A binder for the DUF1997 domain-containing protein of an unclassified Synechococcus faced a mixed chemical problem. The site combined a broad hydrophobic surface, built from strands, helices and loops, with a border rich in lysine and arginine. Covering the first without leaving charges stranded at the second called for both shape and polarity to match.

The target sequence was: MTLRCADTHVCEVSIRSADRRTLVDLLSDPQATMEALLDRKKLTSLPGHRFRYQSSPYRILSFNLQPEVVFAAVWTGQALQIEFERCEIHGLGGVQKAVSFECRATLTPFESLIRASASAELALASRQALFILPDAMILSIGRKSLQLVFARLERRCQKRLRKAVMQRR

The starting design, a 74-residue minibinder with two helices joined by an acidic loop, was: MSKKKKVTKKEIVKALLKIFASASGPFGIDAKSGDDDDDDFKEFLKAFEDDLKEIEKYLKKKGLLKDDDDDDDD

Here is the predicted structure of the unmutated complex.
């Protein structure tokens, strides 16, 4: 009944001009790290080490969409752990009832690099109009969506974490 | 042909957007917020359009796509 797909991804961000102390200074400050990775104007701090990020609205065909996400970001003493809690997409009804998405990421500092790892799972509780497609096609679409998320997160880490670390030197 | 359940393009697009936007929203889709975000949005659109084309091709081959008099984006 419920279709599920899950995947993991690991990448390393090399920052040869920085030492581990500089990397820890950034990652041990979750707000500063999230502000570096995201558009700080759209990020709101919430109680409990949580954040809300509201994307700019965009239009696809006749749909006007504006995603809003809530996630937690906690420094464990050794790594920054980021956990997605929920997403609401203004302009699409019933998303949370039809699709569940889990994502967890960990940013771990080393001497001259940050290791970023992420895992995600996408589950379809309700297929809606997609019931007419073969299961294999739906799963392929889901896996492609996860790969797109990982590729985007990696590009964001590679560019923005490096920049943030360089600004702290 | 008319005996099979059919769907419209708009219904498929709506369902596909729930998948893509849910998976892509948290850390990736922010059209027009800055340098890299614009490229991320273009990549998202290309992936979405490619999947939609593949779905339409399948549905047309199987006779499951309704004629949609208003599948324009207005």

All structures and binding outcomes described here were predicted by computer rather than measured. Each mutant was built from, and compared with, the best design so far, called the baseline. Swaps always refer to binder residues, and the partners they touched belong to the target.

The first mutant combined F27→E and I29→Y in the connecting loop. F27 had rested against the target's I82 and L153, while I29 lay along R152 and made a backbone hydrogen bond to S55. Predicted affinity was lower. E27 formed a salt bridge with R152 and Y29 hydrogen-bonded to the same arginine, but these polar gains probably did not repay the lost hydrophobic contacts.

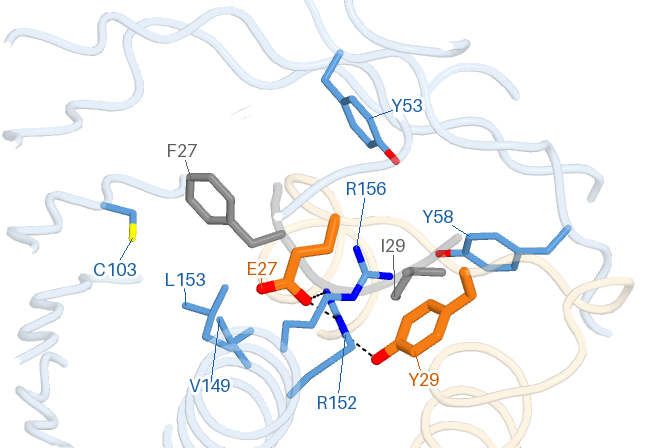
F27→E and I29→Y near target Y58, R152 and L153, with old side chains in gray, new ones in orange and target residues in blue. The close-ups each come from a single predicted structure, whose polar contacts are dashed; the discussion ignores those that don't recur across predictions.

F44→L and Y58→F altered the second helix, where F44 touched the target's Y58 and I60, and the binder's own Y58 met L133, P134 and M137. This mutant was expected to be a weaker binder. F58 kept the tyrosine's partners, whereas L44 merely grazed L148, making the missing ring at 44 the likelier cause.

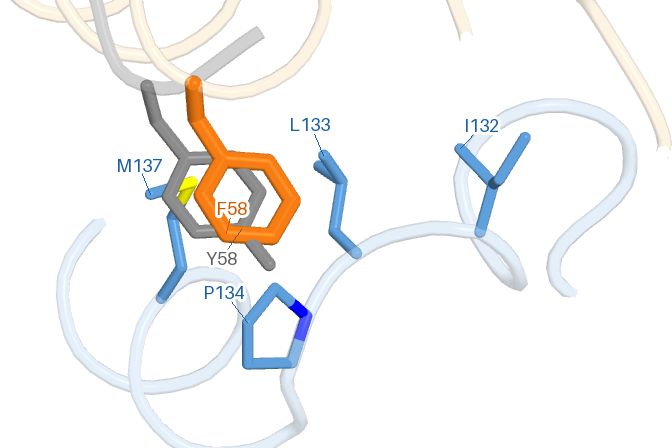
Binder Y58→F beside target L133, P134 and M137.

L64→W enlarged a residue touching the target's I132, and D73→E changed a tail residue with no steady partner. Predicted affinity was essentially unchanged. The tryptophan still met only I132, so its extra surface apparently found little to cover.

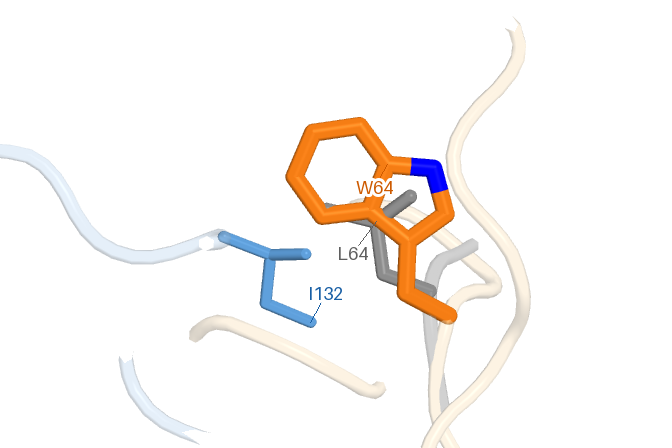
L64→W beside target I132.

A21→V and F27→Y came next, at residues contacting the target's I89 and its I82 and L153, respectively. The swaps were predicted to leave binding about where it was. V21 additionally reached P67, and Y27 lay among F84, C103 and L153, suggesting that one hydrophobic fit had been traded for a comparable one.

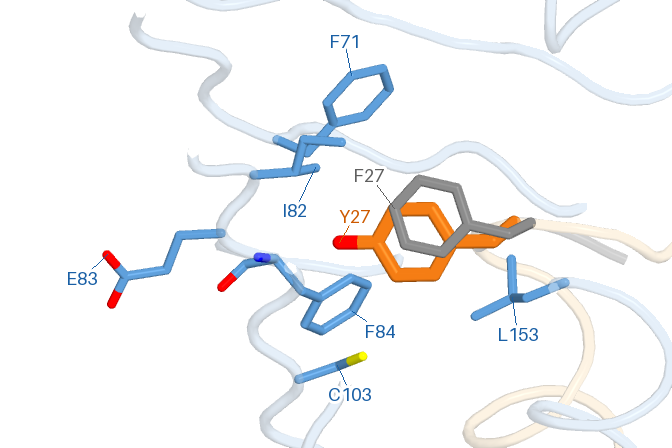
F27→Y among target I82, F84, C103 and L153.

D37→Y removed an aspartate that formed salt bridges with the target's R156 and R160, while D74→V changed the unengaged terminus. No appreciable change in affinity was expected. Neither new residue found a steady partner. Those salt bridges were probably worth little, as is common where water competes for charges.

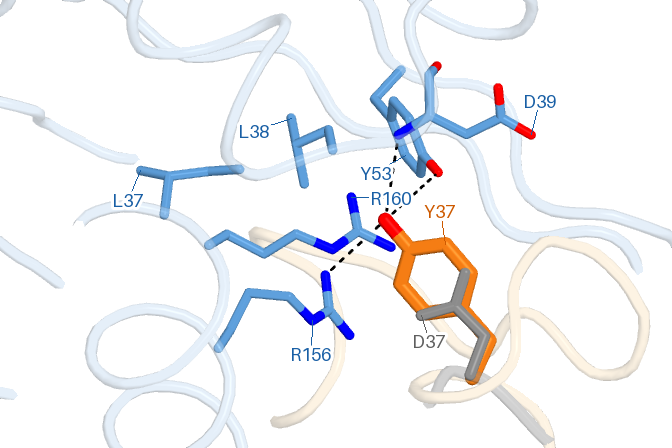
D37→Y near target R156 and R160.

Another mutant carried V13→F, D30→A, F44→I and D74→N. V13 had touched the target's L61 and F63, F44 its Y58 and I60, and D74 nothing steadily. D30 had made a salt bridge to K42 and hydrogen bonds to Y53 and S56. The combination was predicted to destabilize the complex severely. The binder shifted, A30 lost the polar network, F13 left F63, and I44 moved to L148 and R152. With so much disturbed, no single swap could be blamed.

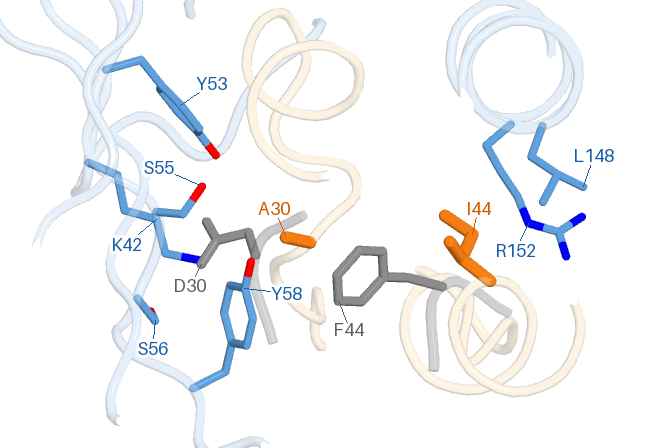
D30→A and F44→I with target K42, Y53, S56, Y58, L148 and R152.

A21→M and A31→P replaced alanines that touched the target's I89 and Y58, respectively. The pair was predicted to boost binding, and this mutant became the baseline. M21 stretched across Y58, L65, P67 and I89, plausibly filling space beyond the reach of alanine or valine. P31 kept its contact and may have stiffened the loop, where the binder's I29 gained a backbone hydrogen bond to target Y58. Either swap could have contributed.

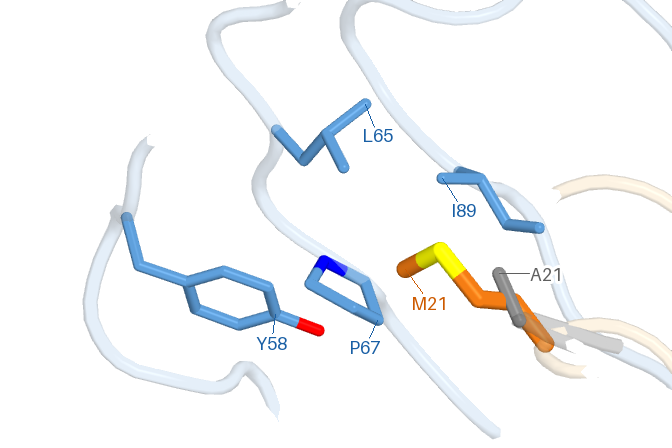
A21→M among target Y58, L65, P67 and I89.

K5→V, V7→S, F27→E and I29→E were then introduced together. V7 touched the target's I132, which K5 only brushed. F27 now sat against L37, L38 and L153, and I29 against R152. Predicted affinity was far lower. The mutant could not be placed reliably on the target, so no new contacts could be read. Exchanging hydrophobic residues for acids in an already acidic loop may have been costly.

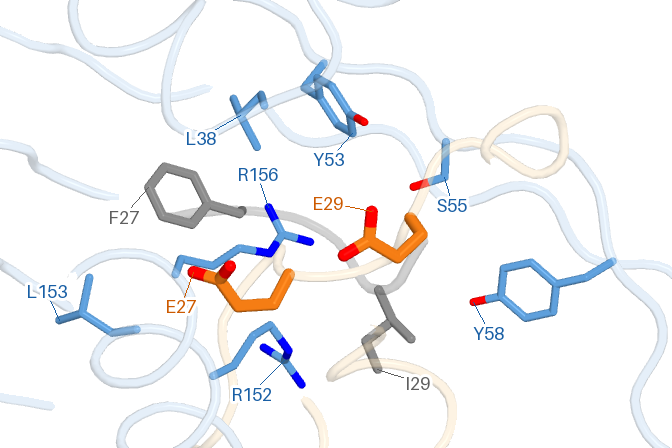
F27→E and I29→E, overlaid on the baseline's pose, near target L38, Y58, R152 and L153.

The following mutant combined K14→A, S22→A, P26→I and L59→I. In the target, K14 had contacted F63 and L92, S22 V99, P26 I82, and L59 I132 and L133. It was expected to be a much weaker binder. A14 lost L92 and A22 made only glancing contacts, although I59 kept its partners and I26 met V69, F84, F101 and C103. The larger residue at 26 may have strained the turn, but the contacts did not settle the cause.

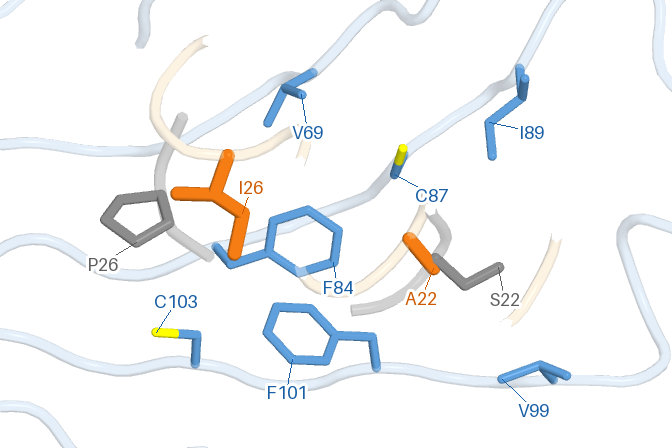
P26→I and S22→A near target V69, F84, V99, F101 and C103.

K10→E, M21→A, D37→N and E43→K were tested as a set. K10 lay against the target's F63, M21 spanned Y58, L65, P67 and I89, D37 now had no steady partner, and E43 touched L148 and paired with R155. These swaps were expected to reduce affinity. A21 retained only I89, E10 scarcely reached F63, and K43 disengaged, while N37 gained a backbone hydrogen bond to R155. The result was consistent with a useful methionine, without isolating it.

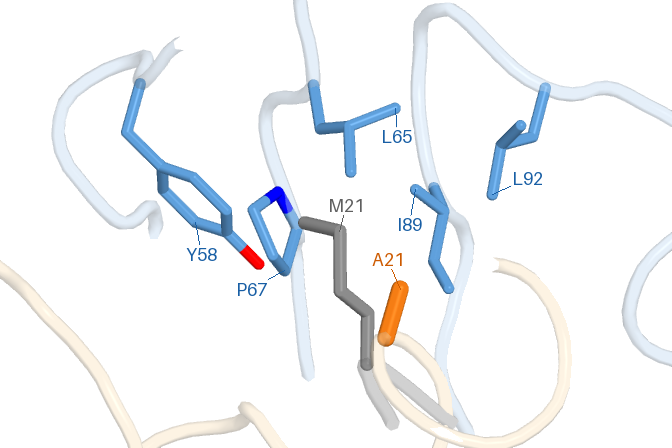
M21→A with target Y58, L65, P67 and I89.

Next came K5→R, S24→A, D30→A and I55→V. K5 brushed the target's I132, S24 made a backbone hydrogen bond to R152, D30 engaged K42, Y53 and S56, and I55 touched L133 and I141. The mutant was predicted to diminish binding. R5 found F131, but A24 lost its hydrogen bond and V55 lost I141. Alanine at 30 again dismantled the polar network, a plausible shared cause for both mutants that carried it.

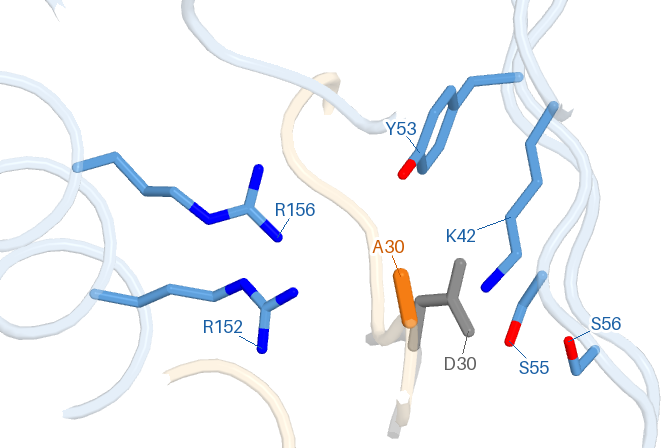
D30→A near target K42, Y53, S55 and S56.

S22→T and P26→S changed residues touching the target's V99 and I82, respectively. Predicted affinity held roughly steady. T22 kept V99 and added F101, while S26 settled against F84 and F101. Small side chains seemed acceptable here, and proline was not indispensable in this combination.

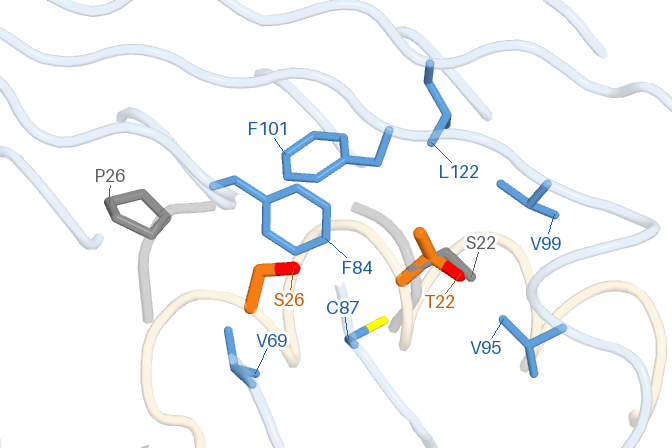
S22→T and P26→S near target F84, V99 and F101.

E43→R reversed the charge paired with the target's R155, and L59→Y enlarged a residue lying against I132 and L133. The mutant was expected to bind about as well as the baseline. R43 placed like charges together, whereas Y59 kept its contacts and hydrogen-bonded to the backbone of A129 and F131. A loss and a gain may have cancelled, or both may have been minor.

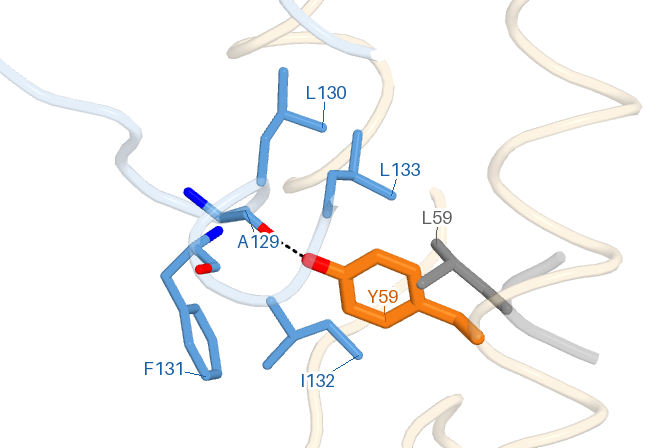
L59→Y beside target A129, F131, I132 and L133.

A further mutant brought together K14→R, A15→F, K18→N and F27→V. In the target, K14 touched F63 and L92, A15 L130, K18 L92 and V95, and F27 L37, L38 and L153. It was expected to be a stronger binder and became the new baseline. F15 spread over A129, L130, L133 and I138, while R14 and N18 hydrogen-bonded to the backbone of L92 and V95, respectively. V27 retained L38 and L153 and added R156 and a backbone hydrogen bond to R152. Greater burial and better polar pairing probably both helped, though the shares were unknown.

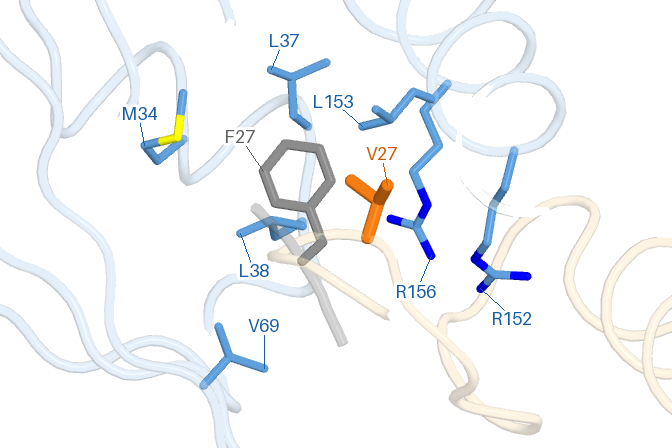
F27→V among target L38, R152, L153 and R156.

G25→S and P26→S altered the turn after the first helix, where G25 skimmed the target's V69, F84 and F101, and P26 now touched F71. The pair was predicted to destabilize the complex. S25 met P67 and S26 met F84 and F101, while the binder's S22 lost V99 and its D30 lost the hydrogen bond to Y53. Since S26 had been tolerated earlier, suspicion fell on replacing glycine, which permits unusual backbone angles, although the baseline had also changed.

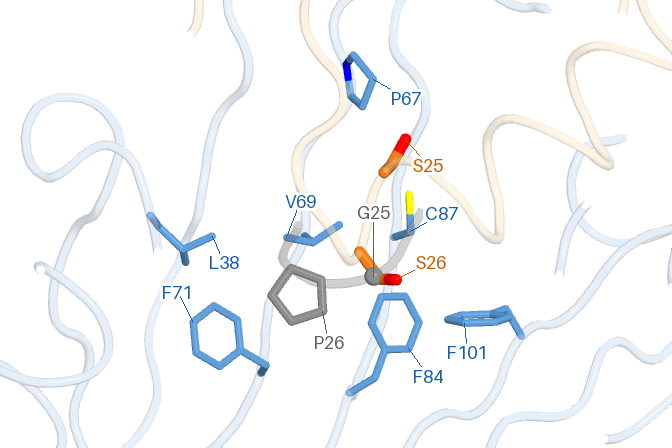
G25→S and P26→S near target P67, V69, F71, F84 and F101.

V13→H replaced a residue touching the target's L61 and F63, and K32→S replaced one whose backbone hydrogen-bonded to K42. Predicted affinity was lower. S32 only grazed K42, and H13 lost F63, just as phenylalanine had. A ring may have fitted poorly at 13, though neither substitution was tested alone.

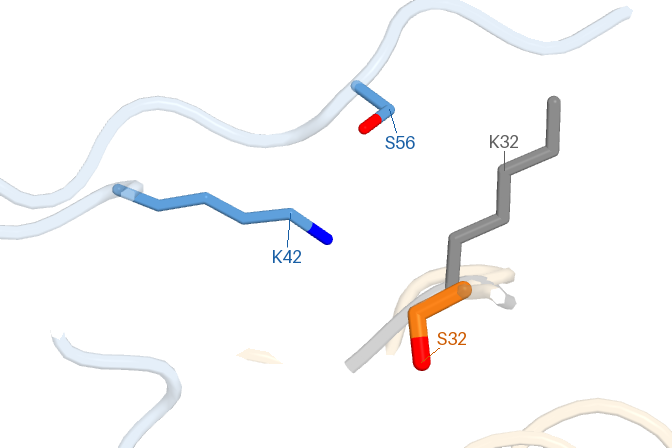
K32→S near target K42 and S56.

The best design overall carried A21→M and A31→P together with K14→R, A15→F, K18→N and F27→V. Its interface was modelled with confidence, and it was expected to be a stronger binder than the starting design.

Its sequence was: MSKKKKVTKKEIVRFLLNIFMSASGPVGIDPKSGDDDDDDFKEFLKAFEDDLKEIEKYLKKKGLLKDDDDDDDD

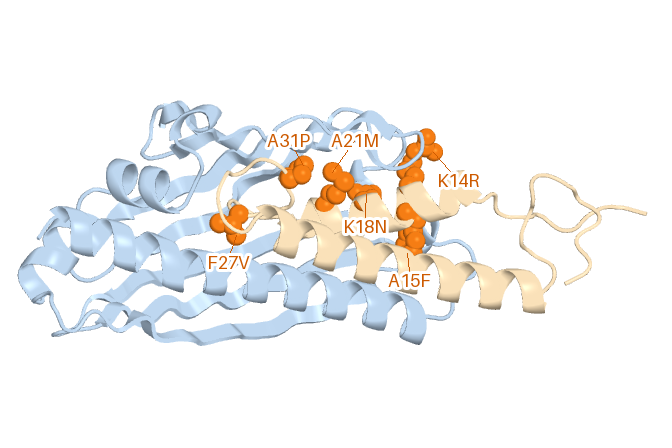
The final complex, with the target in pale blue, the binder in pale orange and side chains that differ from the start as orange spheres.

Taken together, the predictions favored hydrophobic side chains matched in size to their surroundings, although most evidence came from combined swaps. On the binder, that meant a compact valine at 13 against target L61 and F63, an aromatic ring at 15 over L130, L133 and I138, and a long methionine at 21 reaching L65, P67 and I89. Position 27 suited a nonpolar residue near target L38 and L153, and position 44 a phenylalanine against I60.

The favored polar groups were those with precise partners: binder D30 with target K42, Y53 and S56, and binder R14 and N18 with the backbone of target L92 and V95. The loop fared best with glycine at 25 and proline at 31. Changes at 37, 64 and the acidic tail offered little. The predictions argued against glutamate at 27 despite the nearby arginines, and against alanine at 30, rings at 13 and aliphatic replacements at 44.